Mutating a nanobody against an eIF4E family protein

The target is a eukaryotic initiation factor 4E family protein from Parabasalia.

Target sequence: MSIEKDGTLYREWTLWYLIPDRYTMKEAAWKDFLHPIADFDTIDKFWAAFNSIEKASLLPKGCRYYVFRKGILPLWEDHANISGHEVSIEHTIAKAKKPKVNDRWEDVLFSVIGESFPYSDKINGVEFTVRTETFKIGVWVSQTPYEVTNAISAELAKLIRWNTPVKVSEIKI

Starting nanobody, numbered sequentially: EVQLVESGGGVVQPGGSLRLSCVASRITFSNHFIAWYRQTPGNQRDWLATIKNKDLTMYADSVKGRFTVSRDNAKNTVYLQMNSLRPEDTALYYCRDLSKGYWGQGTLVTVSS

Predicted complex (target, then binder):
Amino acid sequence: MSIEKDGTLYREWTLWYLIPDRYTMKEAAWKDFLHPIADFDTIDKFWAAFNSIEKASLLPKGCRYYVFRKGILPLWEDHANISGHEVSIEHTIAKAKKPKVNDRWEDVLFSVIGESFPYSDKINGVEFTVRTETFKIGVWVSQTPYEVTNAISAELAKLIRWNTPVKVSEIKI
Amino acid sequence: EVQLVESGGGVVQPGGSLRLSCVASRITFSNHFIAWYRQTPGNQRDWLATIKNKDLTMYADSVKGRFTVSRDNAKNTVYLQMNSLRPEDTALYYCRDLSKGYWGQGTLVTVSS
């Protein structure tokens, strides 16, 4: 009997969540609020983990999900992230339909773990953040030329279709 | 209550083609991730392909290039086009709504040499 690797992803990923407690949190303790949920290297393990967690649009204000390559922390100071870029888009919570927000997050996430983005080898991970007034979806990109960042920005805009501009921010400590 | 029904299975010679269908009742497939799996006796179900829309598809390496997943939202149906079939493709084929966790009943494909 042979064992087929059907459903094996190109690489292993870690799903994280972050729940900051702003009343007791200090800046130096940010990483203490970052918690790994699961590692996955197959589509079945991904869906098992993803279906076990709360819908992204229902996270409390300030909370985040991250899906990053195994071995890269979703932190600015990780060597893979330093001098890279975050490519992000935001949608006003008051105008959002939460099921549609969840659909867009899933579309981006599926495209990242499925390696269907242009220059997918330059993508370190993806985040969903509930901000004070907006939902944010961000793609974290290693240090790359503008050509790479522009292509990723265009794909994110196409997937999301939130009538707001995509922002590109440099990741600096 | 909620049912996913696969059809289109049958007996085919190696190198042949089949098109499987998965029709949902009492739920709408629109905007859901729908997948195809297969299972041989004594083994776990193996994932084959996933679709959300024409631009969001993923395939297992063992079937990439031979199988194509597609959907028709007006008919609440997802398809699996299987080409260049091999004896090792003989299995019970299932669809699954990944977004909701529902499974179909399965349709048998036999590739006889």

All structures and binding outcomes here are computed predictions, with no measurements behind them.

1. What does Phe33Leu do in the nanobody's CDR1? Prediction: the variant binds worse. Phe33 rests against target Trp47, Glu106 and Phe110, and a branched leucine may fit that surface poorly. The variant cannot be placed reliably on the target, so its contacts are unknown.

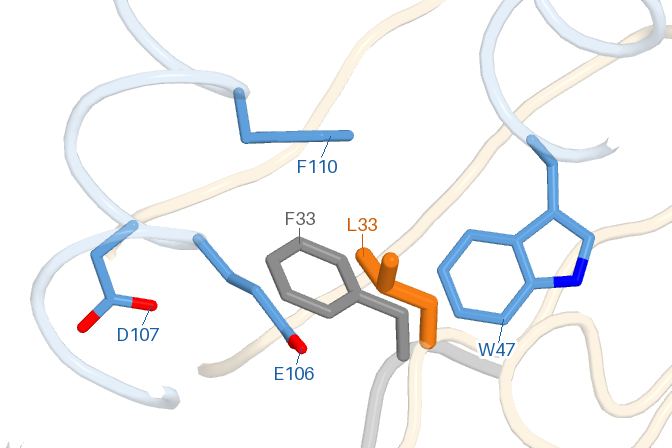
Phe33Leu beside target Trp47, Glu106 and Phe110, with the old side chain gray, the new one orange and target residues blue. The close-ups each come from a single predicted structure, whose polar contacts are dashed; the discussion ignores those that don't recur across predictions.

2. What about Phe33Tyr together with Asn31Gly, also in CDR1? Prediction: the pair is harmless but brings no gain, and is not kept. Tyr33 retains the ring contacts and adds hydrogen bonds to target Asp107 and the Glu106 backbone. Gly31 gives up a marginal contact with target Asp103. The separate effects cannot be told apart.

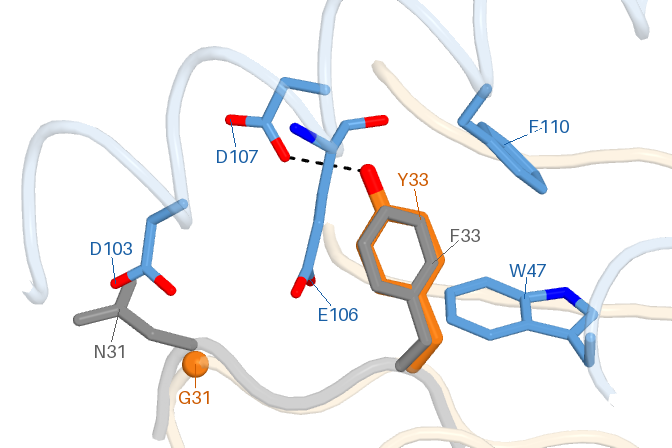
Phe33Tyr and Asn31Gly near target Trp47, Asp103, Glu106, Asp107 and Phe110.

3. How do Thr50Ile and Thr57Pro fare in CDR2? Prediction: affinity is about unchanged, and the working design stands. Ile50 keeps the packing on target Phe110 and also reaches Ile43, while Pro57 loses a faint contact with Phe110. The added hydrophobic contact yields no net benefit in this pairing.

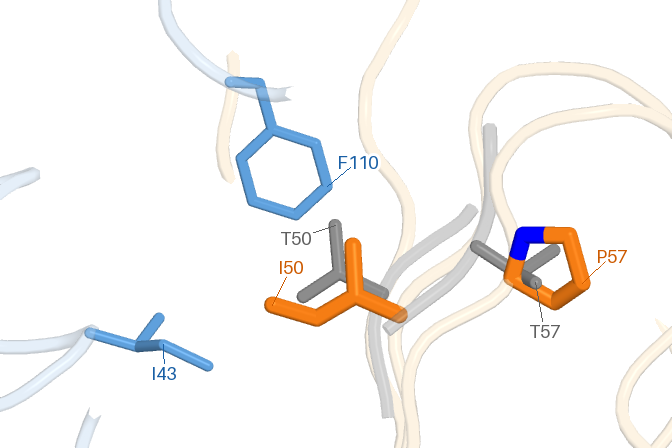
Thr50Ile and Thr57Pro beside target Ile43 and Phe110.

4. Does Leu98Ile in CDR3 matter? Prediction: affinity decreases. Leu98 lies against target Trp47, and its backbone hydrogen-bonds to target Asn51. Branching closer to the backbone may disturb this arrangement, though the variant's model is too uncertain to show it.

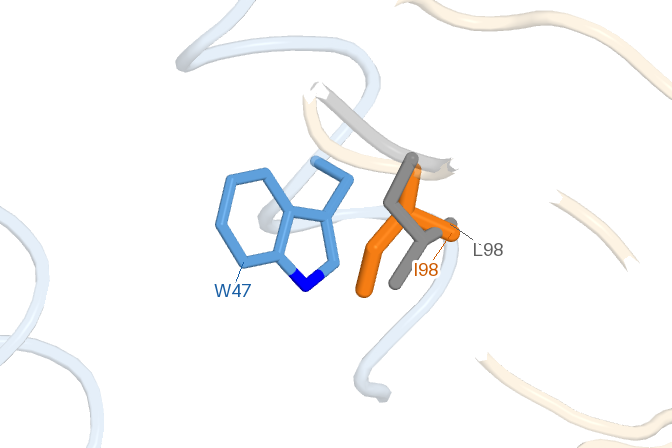
Leu98Ile next to target Trp47.

5. What happens when Phe33Leu is paired with Thr57Leu? Prediction: the variant binds much worse, with no dependable binding mode. Phe33Leu was already unfavorable alone. The larger loss suggests that Leu57 adds a cost, although Thr57 only grazes target Phe110.

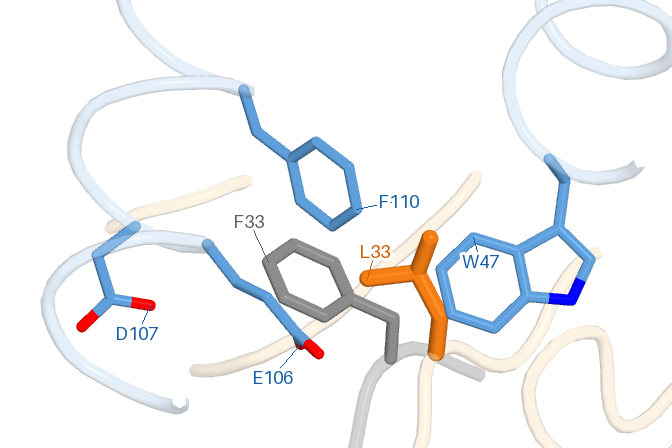
Phe33Leu among target Trp47, Glu106, Asp107 and Phe110.

6. What follows from Asn53Asp and Met58Arg in CDR2? Prediction: the pair is very harmful, and the nanobody's placement becomes uncertain. Asn53 has no stable target contact, whereas Met58 nestles against target Ile43, Phe110 and Gly114. Putting a charge on that nonpolar patch is the likelier cause.

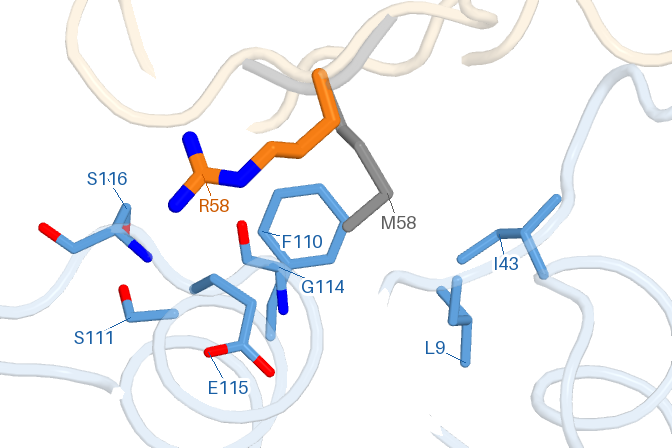
Met58Arg overlaid on the earlier design's pose, near target Ile43, Phe110 and Gly114.

7. And Met58Arg alone? Prediction: affinity again decreases sharply, so this mutation suffices without Asn53Asp. No reliable complex emerges, but the result fits the cost of stripping water from a charged group where methionine packed comfortably.

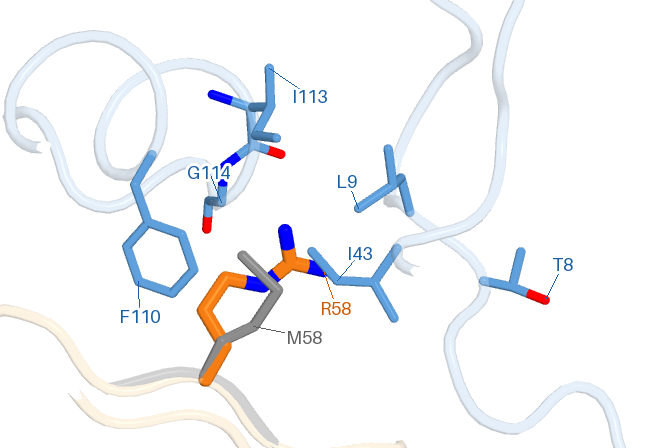
Met58Arg superimposed on the earlier design's pose, with target Leu9, Ile43, Phe110 and Gly114.

8. What is the effect of Leu56Ala in CDR2? Prediction: it is harmless, with no advantage, and is not kept. Alanine still touches target Asp107 and Phe110 but no longer Leu159, and nanobody Leu98 loses its backbone hydrogen bond. In possible compensation, nanobody Lys52 moves from target Arg104 toward Asp103 and Glu106, and nanobody Asn53 hydrogen-bonds to Asp107.

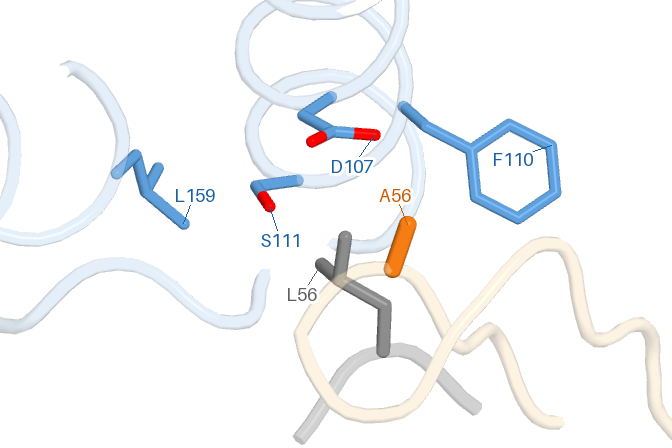
Leu56Ala beside target Asp107, Phe110, Ser111 and Leu159.

9. How does Phe33Leu combine with Met58Glu? Prediction: binding is much worse, and no trustworthy contacts can be read. Both mutations replace residues that pack against target Phe110. Glutamate probably suits the nonpolar patch poorly, as arginine did, but its share is not isolated.

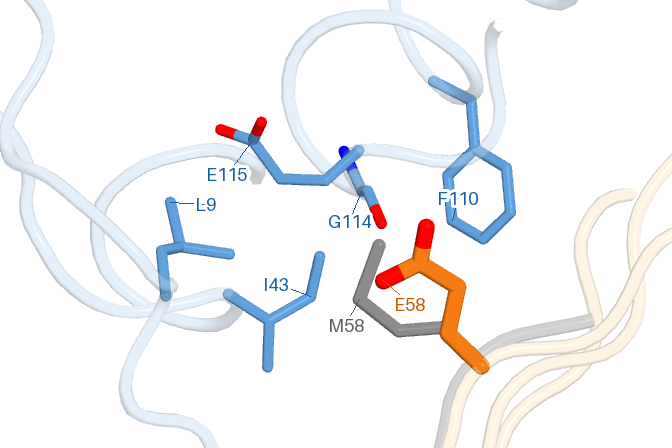
Met58Glu laid over the earlier design's pose, near target Ile43, Phe110, Gly114 and Glu115.

10. What do Asn31His and Leu56Arg do together? Prediction: they are harmful, leaving the bound arrangement unclear. Asn31 only brushes target Asp103, so suspicion falls on position 56. It tolerates alanine, but a long, charged arginine may sit badly beside target Phe110 and Leu159.

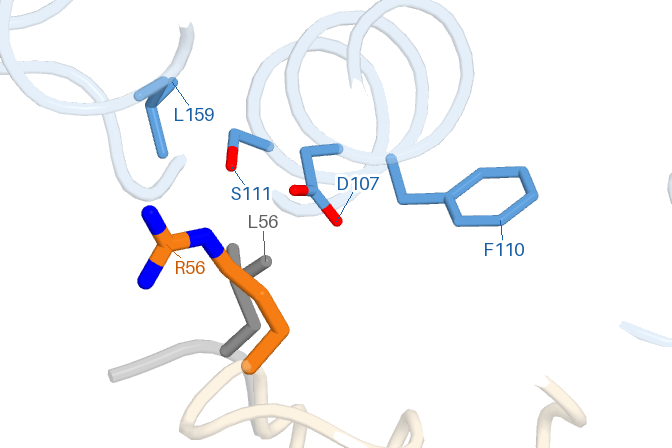
Leu56Arg with target Asp107, Phe110 and Leu159.

11. What does Ser99Asn change in CDR3? Prediction: affinity increases greatly. Ser99 scarcely reaches target Asn51, while Asn99 hydrogen-bonds to target Glu106. The longer amide side chain plausibly brings a donor within reach of the carboxylate. This variant replaces the starting sequence as the working design.

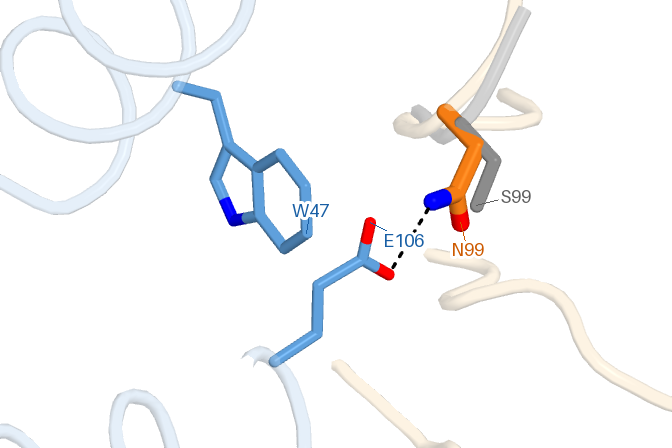
Ser99Asn near target Trp47 and Glu106.

12. How does the working design respond to Met58Leu plus Arg96Leu in CDR3? Prediction: it binds much worse, without a settled position on the target. Leucine may not reproduce flexible methionine's fit against target Ile43, Phe110 and Gly114. Arg96 makes only slight contact with target Asp44, but its opposite charge may matter. Either mutation could be responsible.

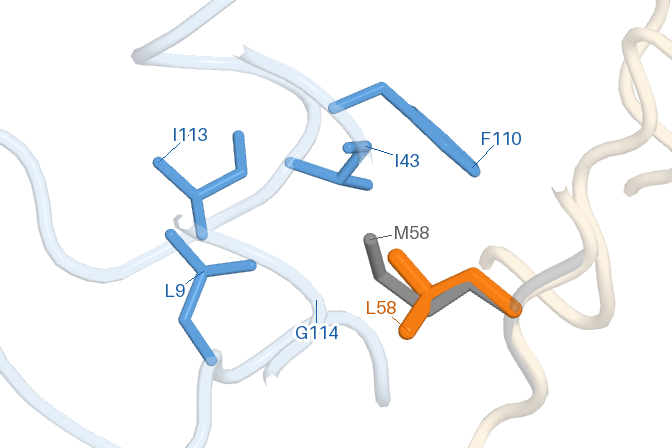
Met58Leu overlaid on the earlier design's pose, beside target Ile43, Phe110 and Gly114.

13. What comes of Phe33Ser? Prediction: it is helpful, and joins Asn99 in the working design. Serine keeps contact with target Trp47 but gives up Glu106 and Phe110. Nanobody Lys52 now packs against Glu106, forms a salt bridge with target Asp103 and leaves the like-charged Arg104, while nanobody Asn31 settles onto Asp103. A small polar residue may let its neighbors approach these acidic groups in a way leucine does not, although leucine was tried only without Asn99.

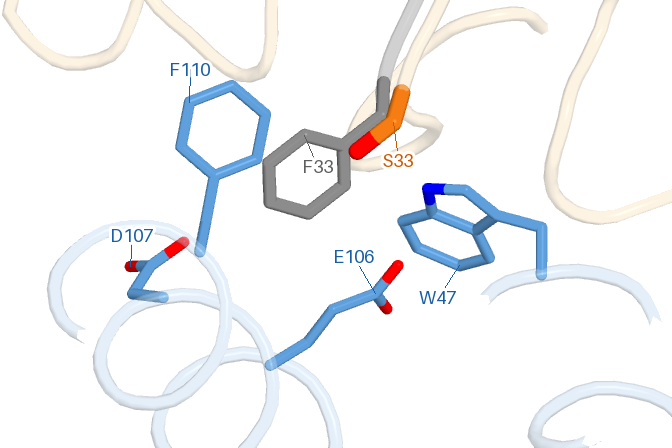
Phe33Ser among target Trp47, Glu106, Asp107 and Phe110.

14. What about Lys52Arg in CDR2 with Gly101Asn in CDR3? Prediction: the variant binds better, and both mutations are carried forward. Lys52 formed salt bridges with target Asp103 and Asp107. Arg52 bridges Glu106 and Asp107 and hydrogen-bonds to the Asp103 backbone, despite lying near target Arg104. Nanobody Ser33 gains a hydrogen bond to Glu106, while framework Tyr37 loses packing on target Asp44. Arginine's broad, donor-rich tip is the likelier contributor, since position 101 makes no lasting contact, but neither mutation is tested alone.

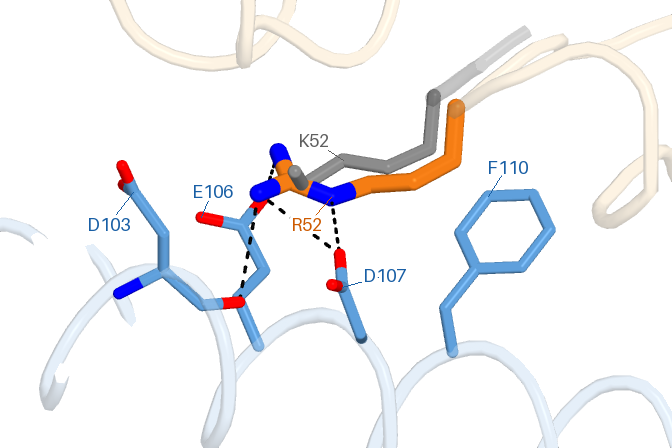
Lys52Arg beside target Asp103, Glu106, Asp107 and Phe110.

15. What does Ser33Tyr do in this setting? Prediction: it is very harmful, and Ser33 stays. Tyr33 packs against target Trp47 and Phe110 and hydrogen-bonds to Asp107 and the nearby backbone. However, nanobody Arg52 loses its packing on Glu106 and Phe110, shifting onto target Asp103, which nanobody Asn31 leaves. Tyrosine was tolerated in variant 2, alongside Lys52 and Ser99; here its ring seems to displace better contacts than it makes.

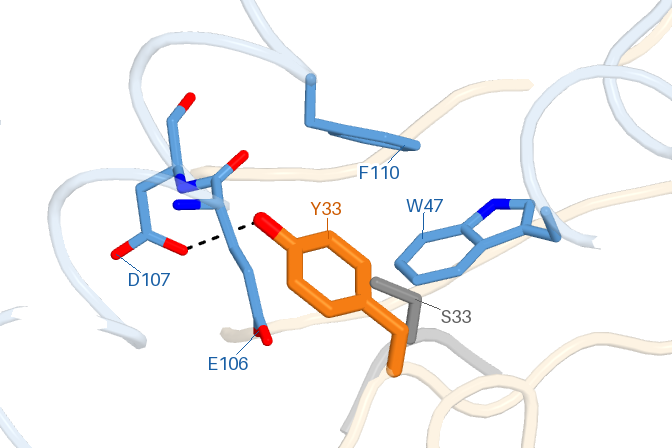
Ser33Tyr near target Trp47, Glu106, Asp107 and Phe110.

The best design overall is variant 14, carrying Phe33Ser, Lys52Arg, Ser99Asn and Gly101Asn. It is predicted to bind much better than the start, with a confidently modelled interface.

Final sequence: EVQLVESGGGVVQPGGSLRLSCVASRITFSNHSIAWYRQTPGNQRDWLATIRNKDLTMYADSVKGRFTVSRDNAKNTVYLQMNSLRPEDTALYYCRDLNKNYWGQGTLVTVSS

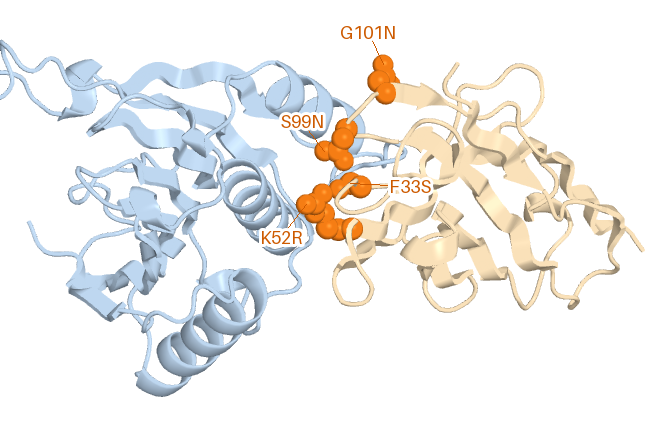
The final complex, with the target pale blue, the nanobody pale orange and side chains that differ from the start as orange spheres.

What does this target want from a binder? The predictions favor hydrogen-bond donors and positive charge facing its acidic helical residues Asp103, Glu106 and Asp107. The nanobody supplies asparagine at 99 and arginine at 52, with a small serine at 33 that appears to leave them room.

They also favor nonpolar packing on target Ile43, Trp47 and Phe110, with methionine at nanobody position 58 and leucine at 98. Position 56 accepts leucine or alanine. Nanobody Tyr37 and Arg96 make a hydrogen bond and a salt bridge, respectively, to target Asp44 in the final model, though neither is tested alone.

The predictions argue against charge at 58, isoleucine at 98, leucine at 33, tyrosine at 33 once Arg52 and Asn99 are present, and possibly arginine at 56. A mutation's new contacts should be weighed against those its neighbors lose.